User: A loop isoleucine of the phage PhiH1 repressor protein, from Haloferacales, lies among several side chains of a designed nanobody.

The target is: MTKSDDAILELLSECGIAIPPRAIAFNIQNVSRPTIDRRLPKLERAGLVSRYDDPQGYTEITDRGRAYLAGEVDADDIEDFEE

The starting nanobody is: QVQLVESGGGLVQAGDSLRLSCAASGRTSSIVVMAWFRQAPGKEREFVAAIFWRGGFTYYADSVRGRFTISKDNAKNTVNLRMNSLKSEDTAIYYCAALDASTRGRFLLSGEGYYWGQGTQVTVSS

A model of the two together, with the target as the first chain:
């Protein structure tokens, strides 16, 4: 988990709906679009976000992602999915 | 169960500014997004701008970015669209829209699942 991951999850938690990567990048000043593109697949593998194929690229936070932000998910369990 | 009433439309000249307002009433507590869409004659409805009720995050269509500003007043359950540097291409019916995260249509730009106002006409003469 990185600082960018936390920023992405916090934004998606406040949105409450699926948004495209452009909207994620637009609202996080310190995270580049290439970084978002690299991190979203990893967050999905960890079960923290859901990514859609139609409409393509739309992303929303999952219940597990919200639990992570609330400190209810052990970070060690999450890091097993970062590769 | 959400009612939306737009106001502020009218006839203006290219280069002018205009402010639209939208008042939301009814079951507003679960609204997550307020947005503006527009429809020009003979064209499909298109997204203009959105604001998220929590956090105040925004998003704009490329055609209006830098010219239009969406804002909200939480106390009045209203959203405003300030439109600067208007062009004839901005002529359209402007619709206020609201998205409730507990219902269908959970995608920001799709238009599906939004509650819709009746629309307000904006006409920009050149």
């Amino acid at each position: 988990m990185t600082k960018s991951d936390d920023a992405i999850l916090e934004l998606l938690s406040e949105c409450g709906i699926a948004i495209p990567p452009r909207a994620i990048a637009f609202n996080i000043q310190n995270v580049s679009r290439p970084t978002i593109d690299r991190r979203l697949p990893k967050l999905e593998r960890a079960g923290l976000v859901s990514r859609y194929d139609d409409p393509q690229g739309y992303t929303e936070i999952t219940d597990r992602g919200r639990a992570y932000l609330a400190g209810e998910v052990d970070a060690d369990d999450i890091e097993d999915f970062e590769e | 169960q959400v009612q939306l009433v737009e106001s502020g439309g009218g006839l203006v000249q290219a280069g002018d500014s205009l402010r639209l307002s939208c008042a939301a009433s009814g079951r507003t507590s679960s609204i997550v997004v307020m947005a503006w869409f527009r429809q020009a004659p003979g064209k499909e409805r298109e997204f203009v701008a959105a604001i998220f009720w929590r956090g105040g995050f925004t998003y704009y269509a490329d055609s209006v970015r830098g010219r239009f500003t969406i804002s909200k007043d939480n106390a009045k359950n209203t959203v405003n669209l300030r439109m600067n540097s208007l062009k004839s291409e901005d002529t359209a019916i402007y619709y206020c829209a609201a998205l409730d995260a507990s219902t269908r249509g959970r995608f920001l730009l799709s238009g599906e699942g939004y509650y819709w106002g009746q629309g307000t006409q904006v006409t920009v003469s050149s």

How does the binder meet that residue?

Expert: The target's Ile17 contacts the binder's Phe52 in CDR2 and Leu99 and Leu108 in CDR3, numbered sequentially rather than by an antibody scheme. All structures and binding effects here come from computation, not measurement. Each variant is compared with the baseline, the best design so far.

User: Is the binder's V32L/W53L/F57Y variant worth synthesizing for tighter binding?

Expert: Likely yes: predicted binding improves, making it the baseline. In CDR1, Val32 only grazes the target's Cys15 and Ile17, whereas the longer leucine rests against Gly16. In CDR2, position 53 makes no lasting contact either way, and Tyr57 keeps phenylalanine's contacts with the target's Leu11, Glu14 and Asn27. No single edit can be credited.

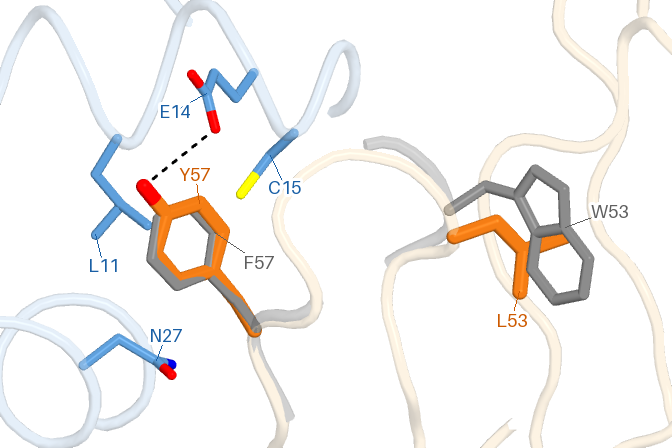
F57Y and W53L with target Leu11, Glu14, Cys15 and Asn27, showing old side chains gray, new ones orange and target residues blue. These views use one predicted model apiece and draw its polar contacts as dashes; the text follows the consensus of the predictions, so the two can differ.

User: Does T58V make the binder less sticky?

Expert: No, it is predicted to be about equally sticky, so Thr58 stays. This CDR2 residue hydrogen-bonds to the target's Asn27 through its backbone, which valine also does. Valine adds contact with the target's Phe26, without evident benefit.

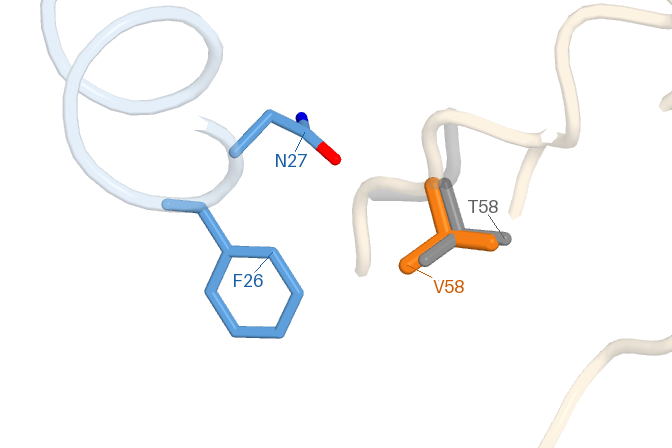
T58V with target Phe26 and Asn27.

User: What would you anticipate from F52V?

Expert: A decline in predicted binding. The binder's Phe52 spans the target's Cys15, Ile17 and Ile19, while valine reaches only Cys15. The binder's Leu32 also loses Gly16. Valine is probably too small to cover this hydrophobic patch.

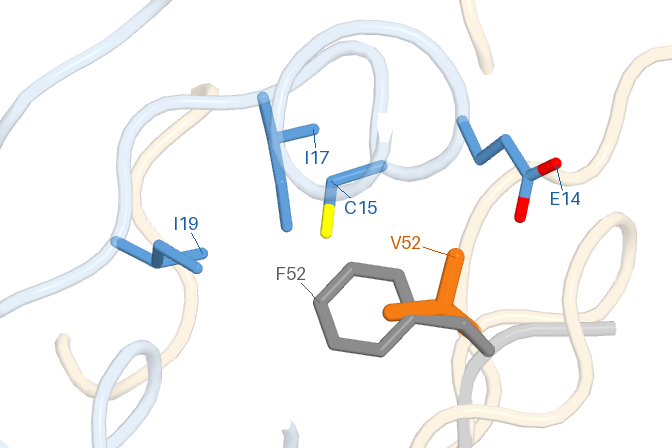
F52V with target Glu14, Cys15, Ile17 and Ile19.

User: Does A101S/T103S/F107K leave binding better or worse?

Expert: Far worse, by prediction, with no reliable placement on the target. Of these CDR3 residues, only Phe107 has persistent contacts in the baseline, against the target's Ala18, Tyr52, Pro55 and Tyr58. Replacing its ring with a flexible, charged chain is the likeliest cause, though not an isolated one.

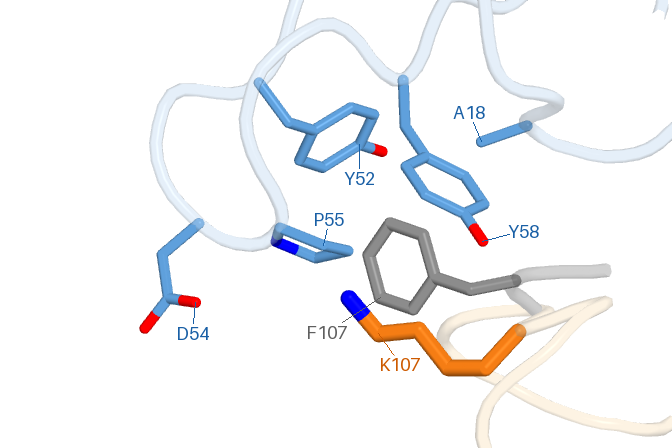
F107K overlaid on the baseline pose, with target Ala18, Tyr52, Asp54, Pro55 and Tyr58.

User: What should I expect from F52Y/R106K?

Expert: Expect much weaker binding; the modelled arrangement is uncertain. In CDR3, Arg106 forms a backbone-to-backbone hydrogen bond with the target's Ala18, which lysine could in principle keep. Suspicion falls more on the binder's position 52, where tyrosine would bring a hydroxyl into a nonpolar patch, but either edit may contribute.

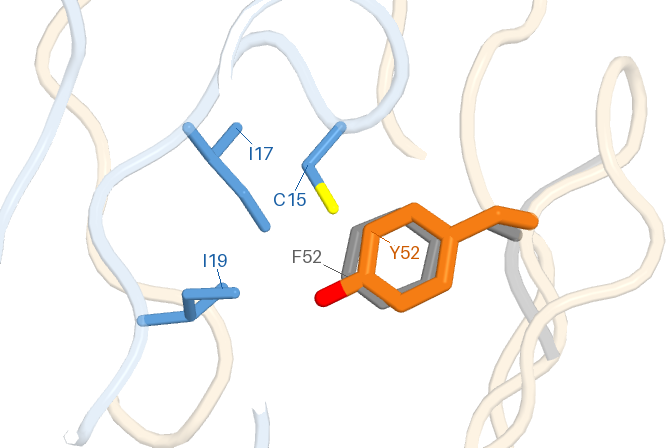
F52Y with target Cys15, Ile17 and Ile19.

User: What does V33Y/Y59G do to the strength of the complex?

Expert: It is predicted to weaken it greatly, leaving no trustworthy pose. CDR2's Tyr59 hydrogen-bonds to the target's Arg22 and lies against Arg22, Ala23 and Phe26; glycine has no side chain to do so. CDR1's Val33 just brushes the target's Ile17, and a tyrosine there might cause crowding.

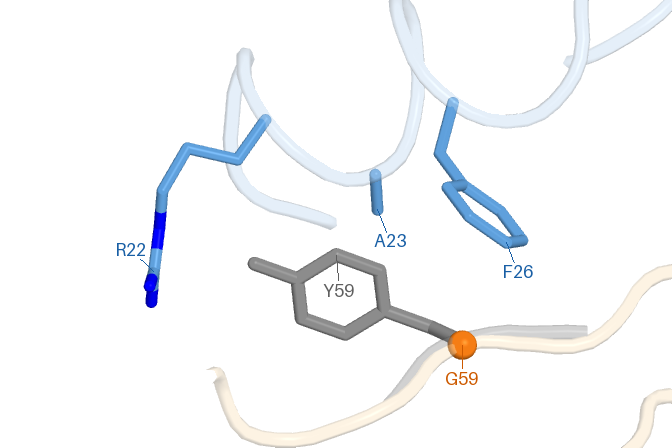
Y59G overlaid on the baseline pose, with target Arg22, Ala23 and Phe26.

User: Is L109Y worth making?

Expert: No, it is predicted to bind worse. Leucine and tyrosine at this CDR3 position both lean on the target's Tyr58, so the contacts don't explain the loss.

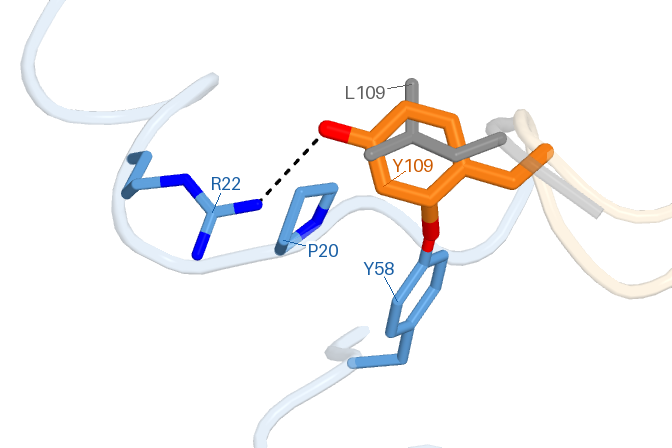
L109Y with target Pro20, Arg22 and Tyr58.

User: With L99I, does the binder become less sticky?

Expert: No, it is predicted to become stickier, and this is now the baseline. Both isomers contact the target's Ile17, but with isoleucine the binder's Val33 also settles against it. Branching closer to the backbone may make a snugger fit.

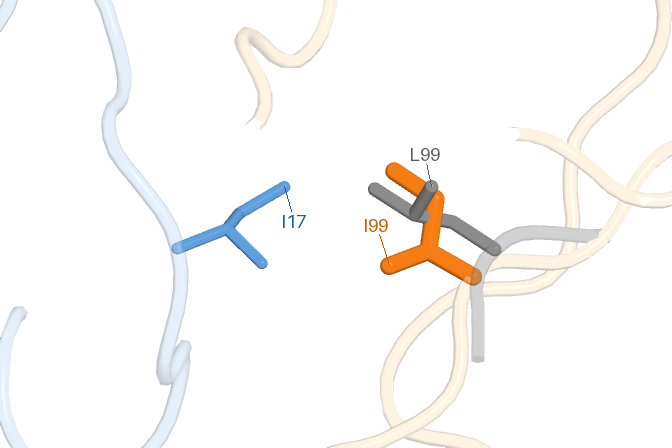
L99I with target Ile17.

User: What outcome would you anticipate for F52E/R106W/L108I?

Expert: A steep predicted decline, with no dependable pose. Glutamate would put a charge against the hydrophobic patch that the binder's Phe52 covers. Arg106 and Leu108 both hydrogen-bond through their backbones to the target's Ala18, and Leu108 contacts Ile17 and Ile19. Reshaping them could disturb that pairing, but the effects can't be separated.

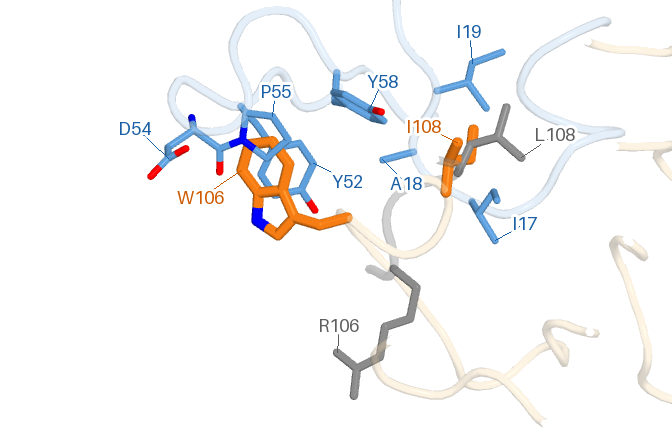
L108I and R106W overlaid on the baseline pose, with target Ile17, Ala18, Ile19 and Tyr58.

User: Is binding better or worse with S30G/G111P?

Expert: Better, as modelled, and both edits join the baseline. Neither position, in CDR1 and CDR3 respectively, steadily touches the target before or after. The binder's Val33 even loses the target's Ile17, and Phe107 loses Pro55. Contacts don't account for the gain, though proline might stiffen CDR3 helpfully.

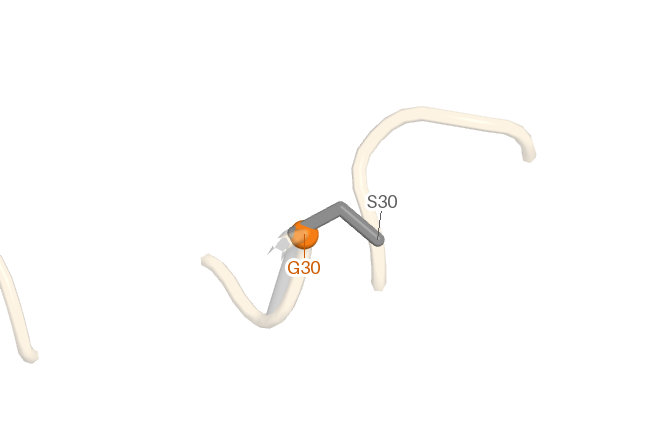
S30G, with no target residue near enough to draw.

User: What would you expect from Y59T/L108R/S110A?

Expert: Expect far weaker binding, with no credible modelled pose. Threonine probably can't match Tyr59's reach to the target's Arg22 and Phe26, and arginine brings charge where Leu108 meets the target's Ile17 and Ile19. Either seems more consequential than changing CDR3's Ser110, which only skims the target's Tyr58.

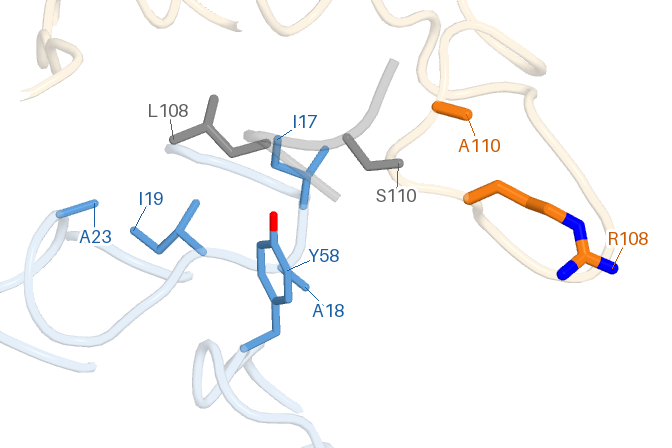
L108R and S110A overlaid on the baseline pose, with target Ile17, Ala18, Ile19 and Tyr58.

User: How does Y57M/T58R/Y59M affect the complex's strength?

Expert: It weakens it sharply in the prediction. In this baseline, the binder's Tyr57 hydrogen-bonds to the target's Glu14. Methionine loses Glu14, though it adds Cys15, Ile19 and Ala23, and the binder's Phe52 loses Ile19. Arg58 keeps the backbone bond to the target's Asn27, while Met59 keeps its packing but loses the bond to Arg22. Flexible nonpolar chains may be poor substitutes for these tyrosines.

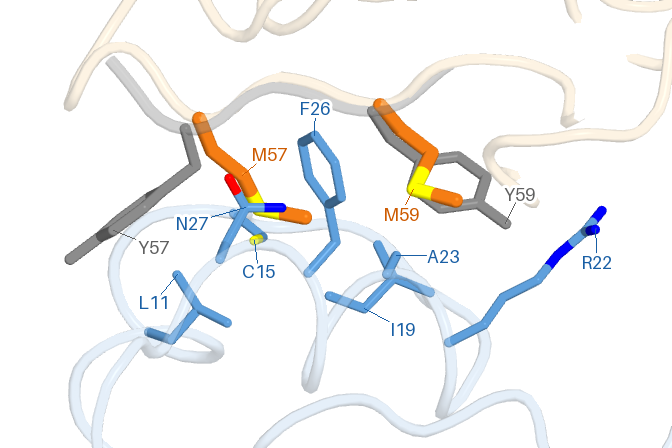
Y57M and Y59M with target Leu11, Cys15, Ile19, Arg22, Ala23, Phe26 and Asn27.

User: Is Y59L/F107Y worth synthesizing?

Expert: No, it is predicted to bind far worse. Leu59 loses both the hydrogen bond to the target's Arg22 and contact with Phe26. Tyr107 keeps phenylalanine's partners and regains the target's Pro55, while the binder's Tyr60 gains a backbone bond to Arg22 and Leu108 reaches Pro20. That points toward position 59, although the added hydroxyl at 107 could also cost something.

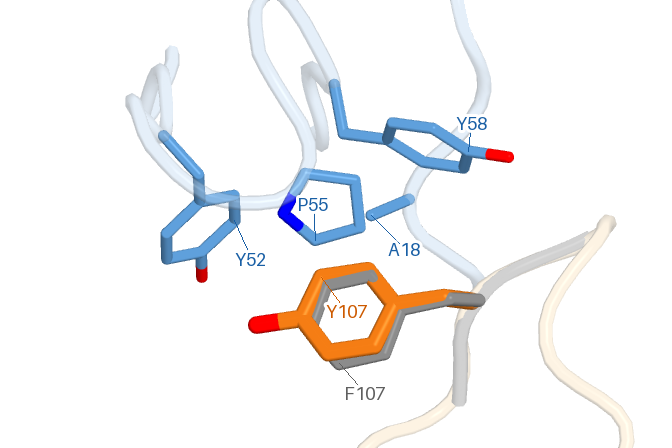
F107Y with target Ala18, Tyr52, Pro55 and Tyr58.

User: Does R54S/Y57F/R106L make the binder less sticky?

Expert: Yes, less sticky, by prediction. CDR2's position 54 grazes the target's Glu14 either way, but serine lacks arginine's complementary charge, and Phe57 cannot hydrogen-bond to it. Leu106 keeps the backbone bond to the target's Ala18 but loses arginine's contact with Ile17. The binder's Phe52 also loses Ile19 and Leu109 loses Pro20, though Phe107 regains Pro55. Several small losses may add up.

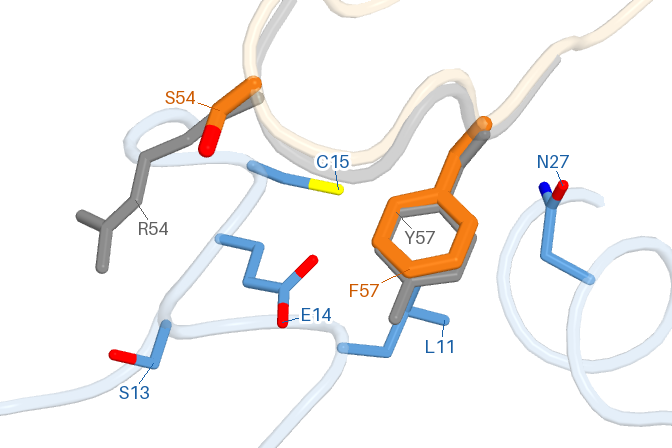
Y57F and R54S with target Leu11, Glu14, Cys15 and Asn27.

User: What would you anticipate from T103S/G105K/S110V?

Expert: A predicted improvement, so all three CDR3 edits enter the baseline. Positions 103 and 105 remain without steady contacts, and Val110 lightly touches the target's Pro55 as well as Tyr58. The binder's Phe107 regains Pro55 and Leu108 reaches Pro20, while Leu32 loses Gly16. The loop may sit better, but those gains also appear with Y59L/F107Y, so they aren't a full explanation.

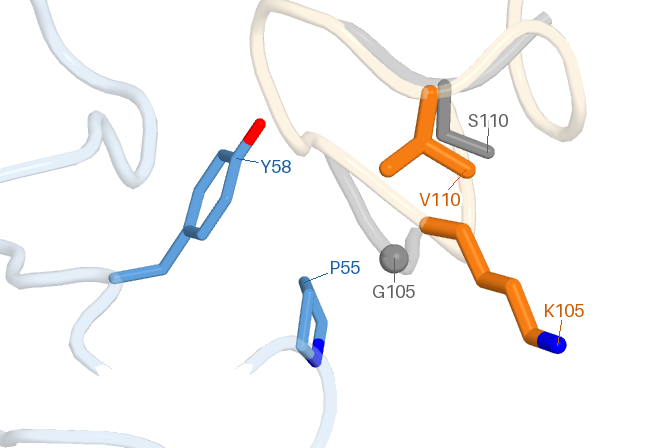
S110V and G105K with target Pro55 and Tyr58.

User: Does F107R leave binding better or worse?

Expert: Worse, in the prediction. Arginine still lies against the target's Tyr52 and Tyr58 but gives up Ala18 and Pro55. This lone edit suggests that a nonpolar ring suits the spot better than a charged chain, consistent with the variant containing F107K.

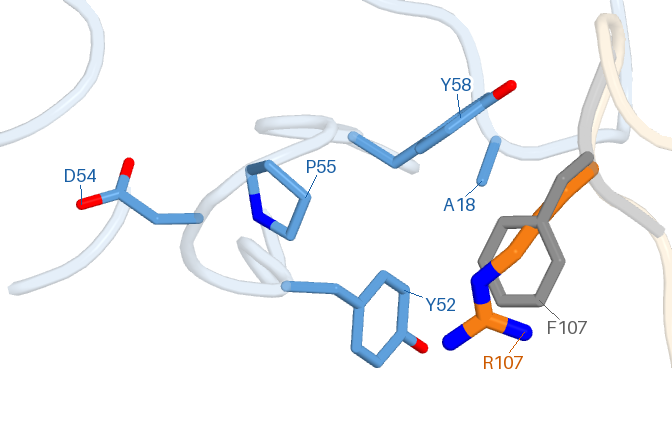
F107R with target Ala18, Tyr52, Asp54, Pro55 and Tyr58.

User: What should I expect from G55R/Y57I/I99W?

Expert: Expect much weaker binding; the modelled placement is unreliable. Arginine adds bulk at CDR2's Gly55, which sits just at the edge of the target's Glu14. Isoleucine removes the ring that meets Leu11, Glu14 and Asn27, and tryptophan may be too large beside the target's Ile17. Any of these could be responsible.

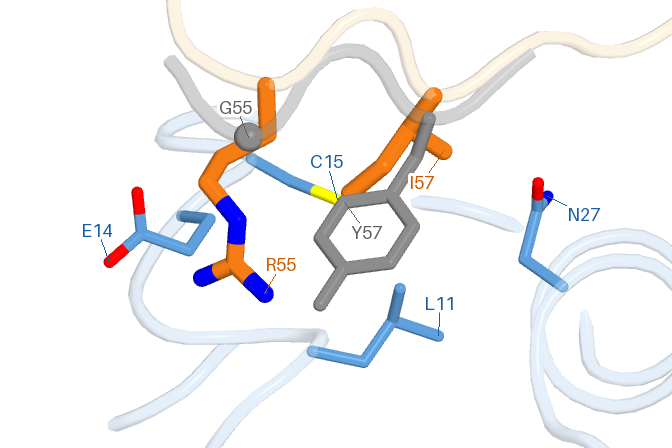
Y57I and G55R with target Leu11, Glu14, Cys15 and Asn27.

User: Which design comes out best?

Expert: The one carrying S30G/V32L/W53L/F57Y/L99I/T103S/G105K/S110V/G111P. It is predicted to bind far better than the start, with a confidently modelled interface.

Its sequence is: QVQLVESGGGLVQAGDSLRLSCAASGRTSGILVMAWFRQAPGKEREFVAAIFLRGGYTYYADSVRGRFTISKDNAKNTVNLRMNSLKSEDTAIYYCAAIDASSRKRFLLVPEGYYWGQGTQVTVSS

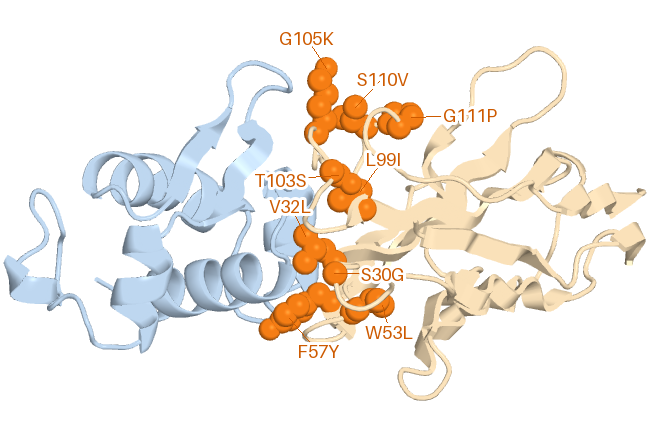
The final complex, with the target pale blue, the binder pale orange and side chains differing from the start as orange spheres.

User: What does this target want from a binder?

Expert: The predictions favor hydrophobic cover over the target's Cys15, Ile17 and Ile19, supplied by the binder's Phe52, Ile99 and Leu108, with Leu32 alongside. The backbones of the binder's Arg106 and Leu108 pair with the target's Ala18. Next to them, Phe107 meets the target's Tyr52, Pro55 and Tyr58, and leucine is preferred to tyrosine at 109.

Against the target's helical residues, they favor an aromatic ring at binder position 57, by Leu11, Glu14 and Asn27, and tyrosine at 59, which bonds to Arg22 and reaches Phe26. Position 58 bonds through its backbone and accepts threonine or valine.

They disfavor shrinking the binder's Phe52 or putting arginine at 107. On evidence from combined edits only, it is also best to avoid replacing Tyr59, removing the ring at 57, or adding polarity at 52 or charge at 108. The predicted gains come from a subtle reshaping beside the target's Ile17 and from edits mostly around the interface's rim, with these core side chains kept in place.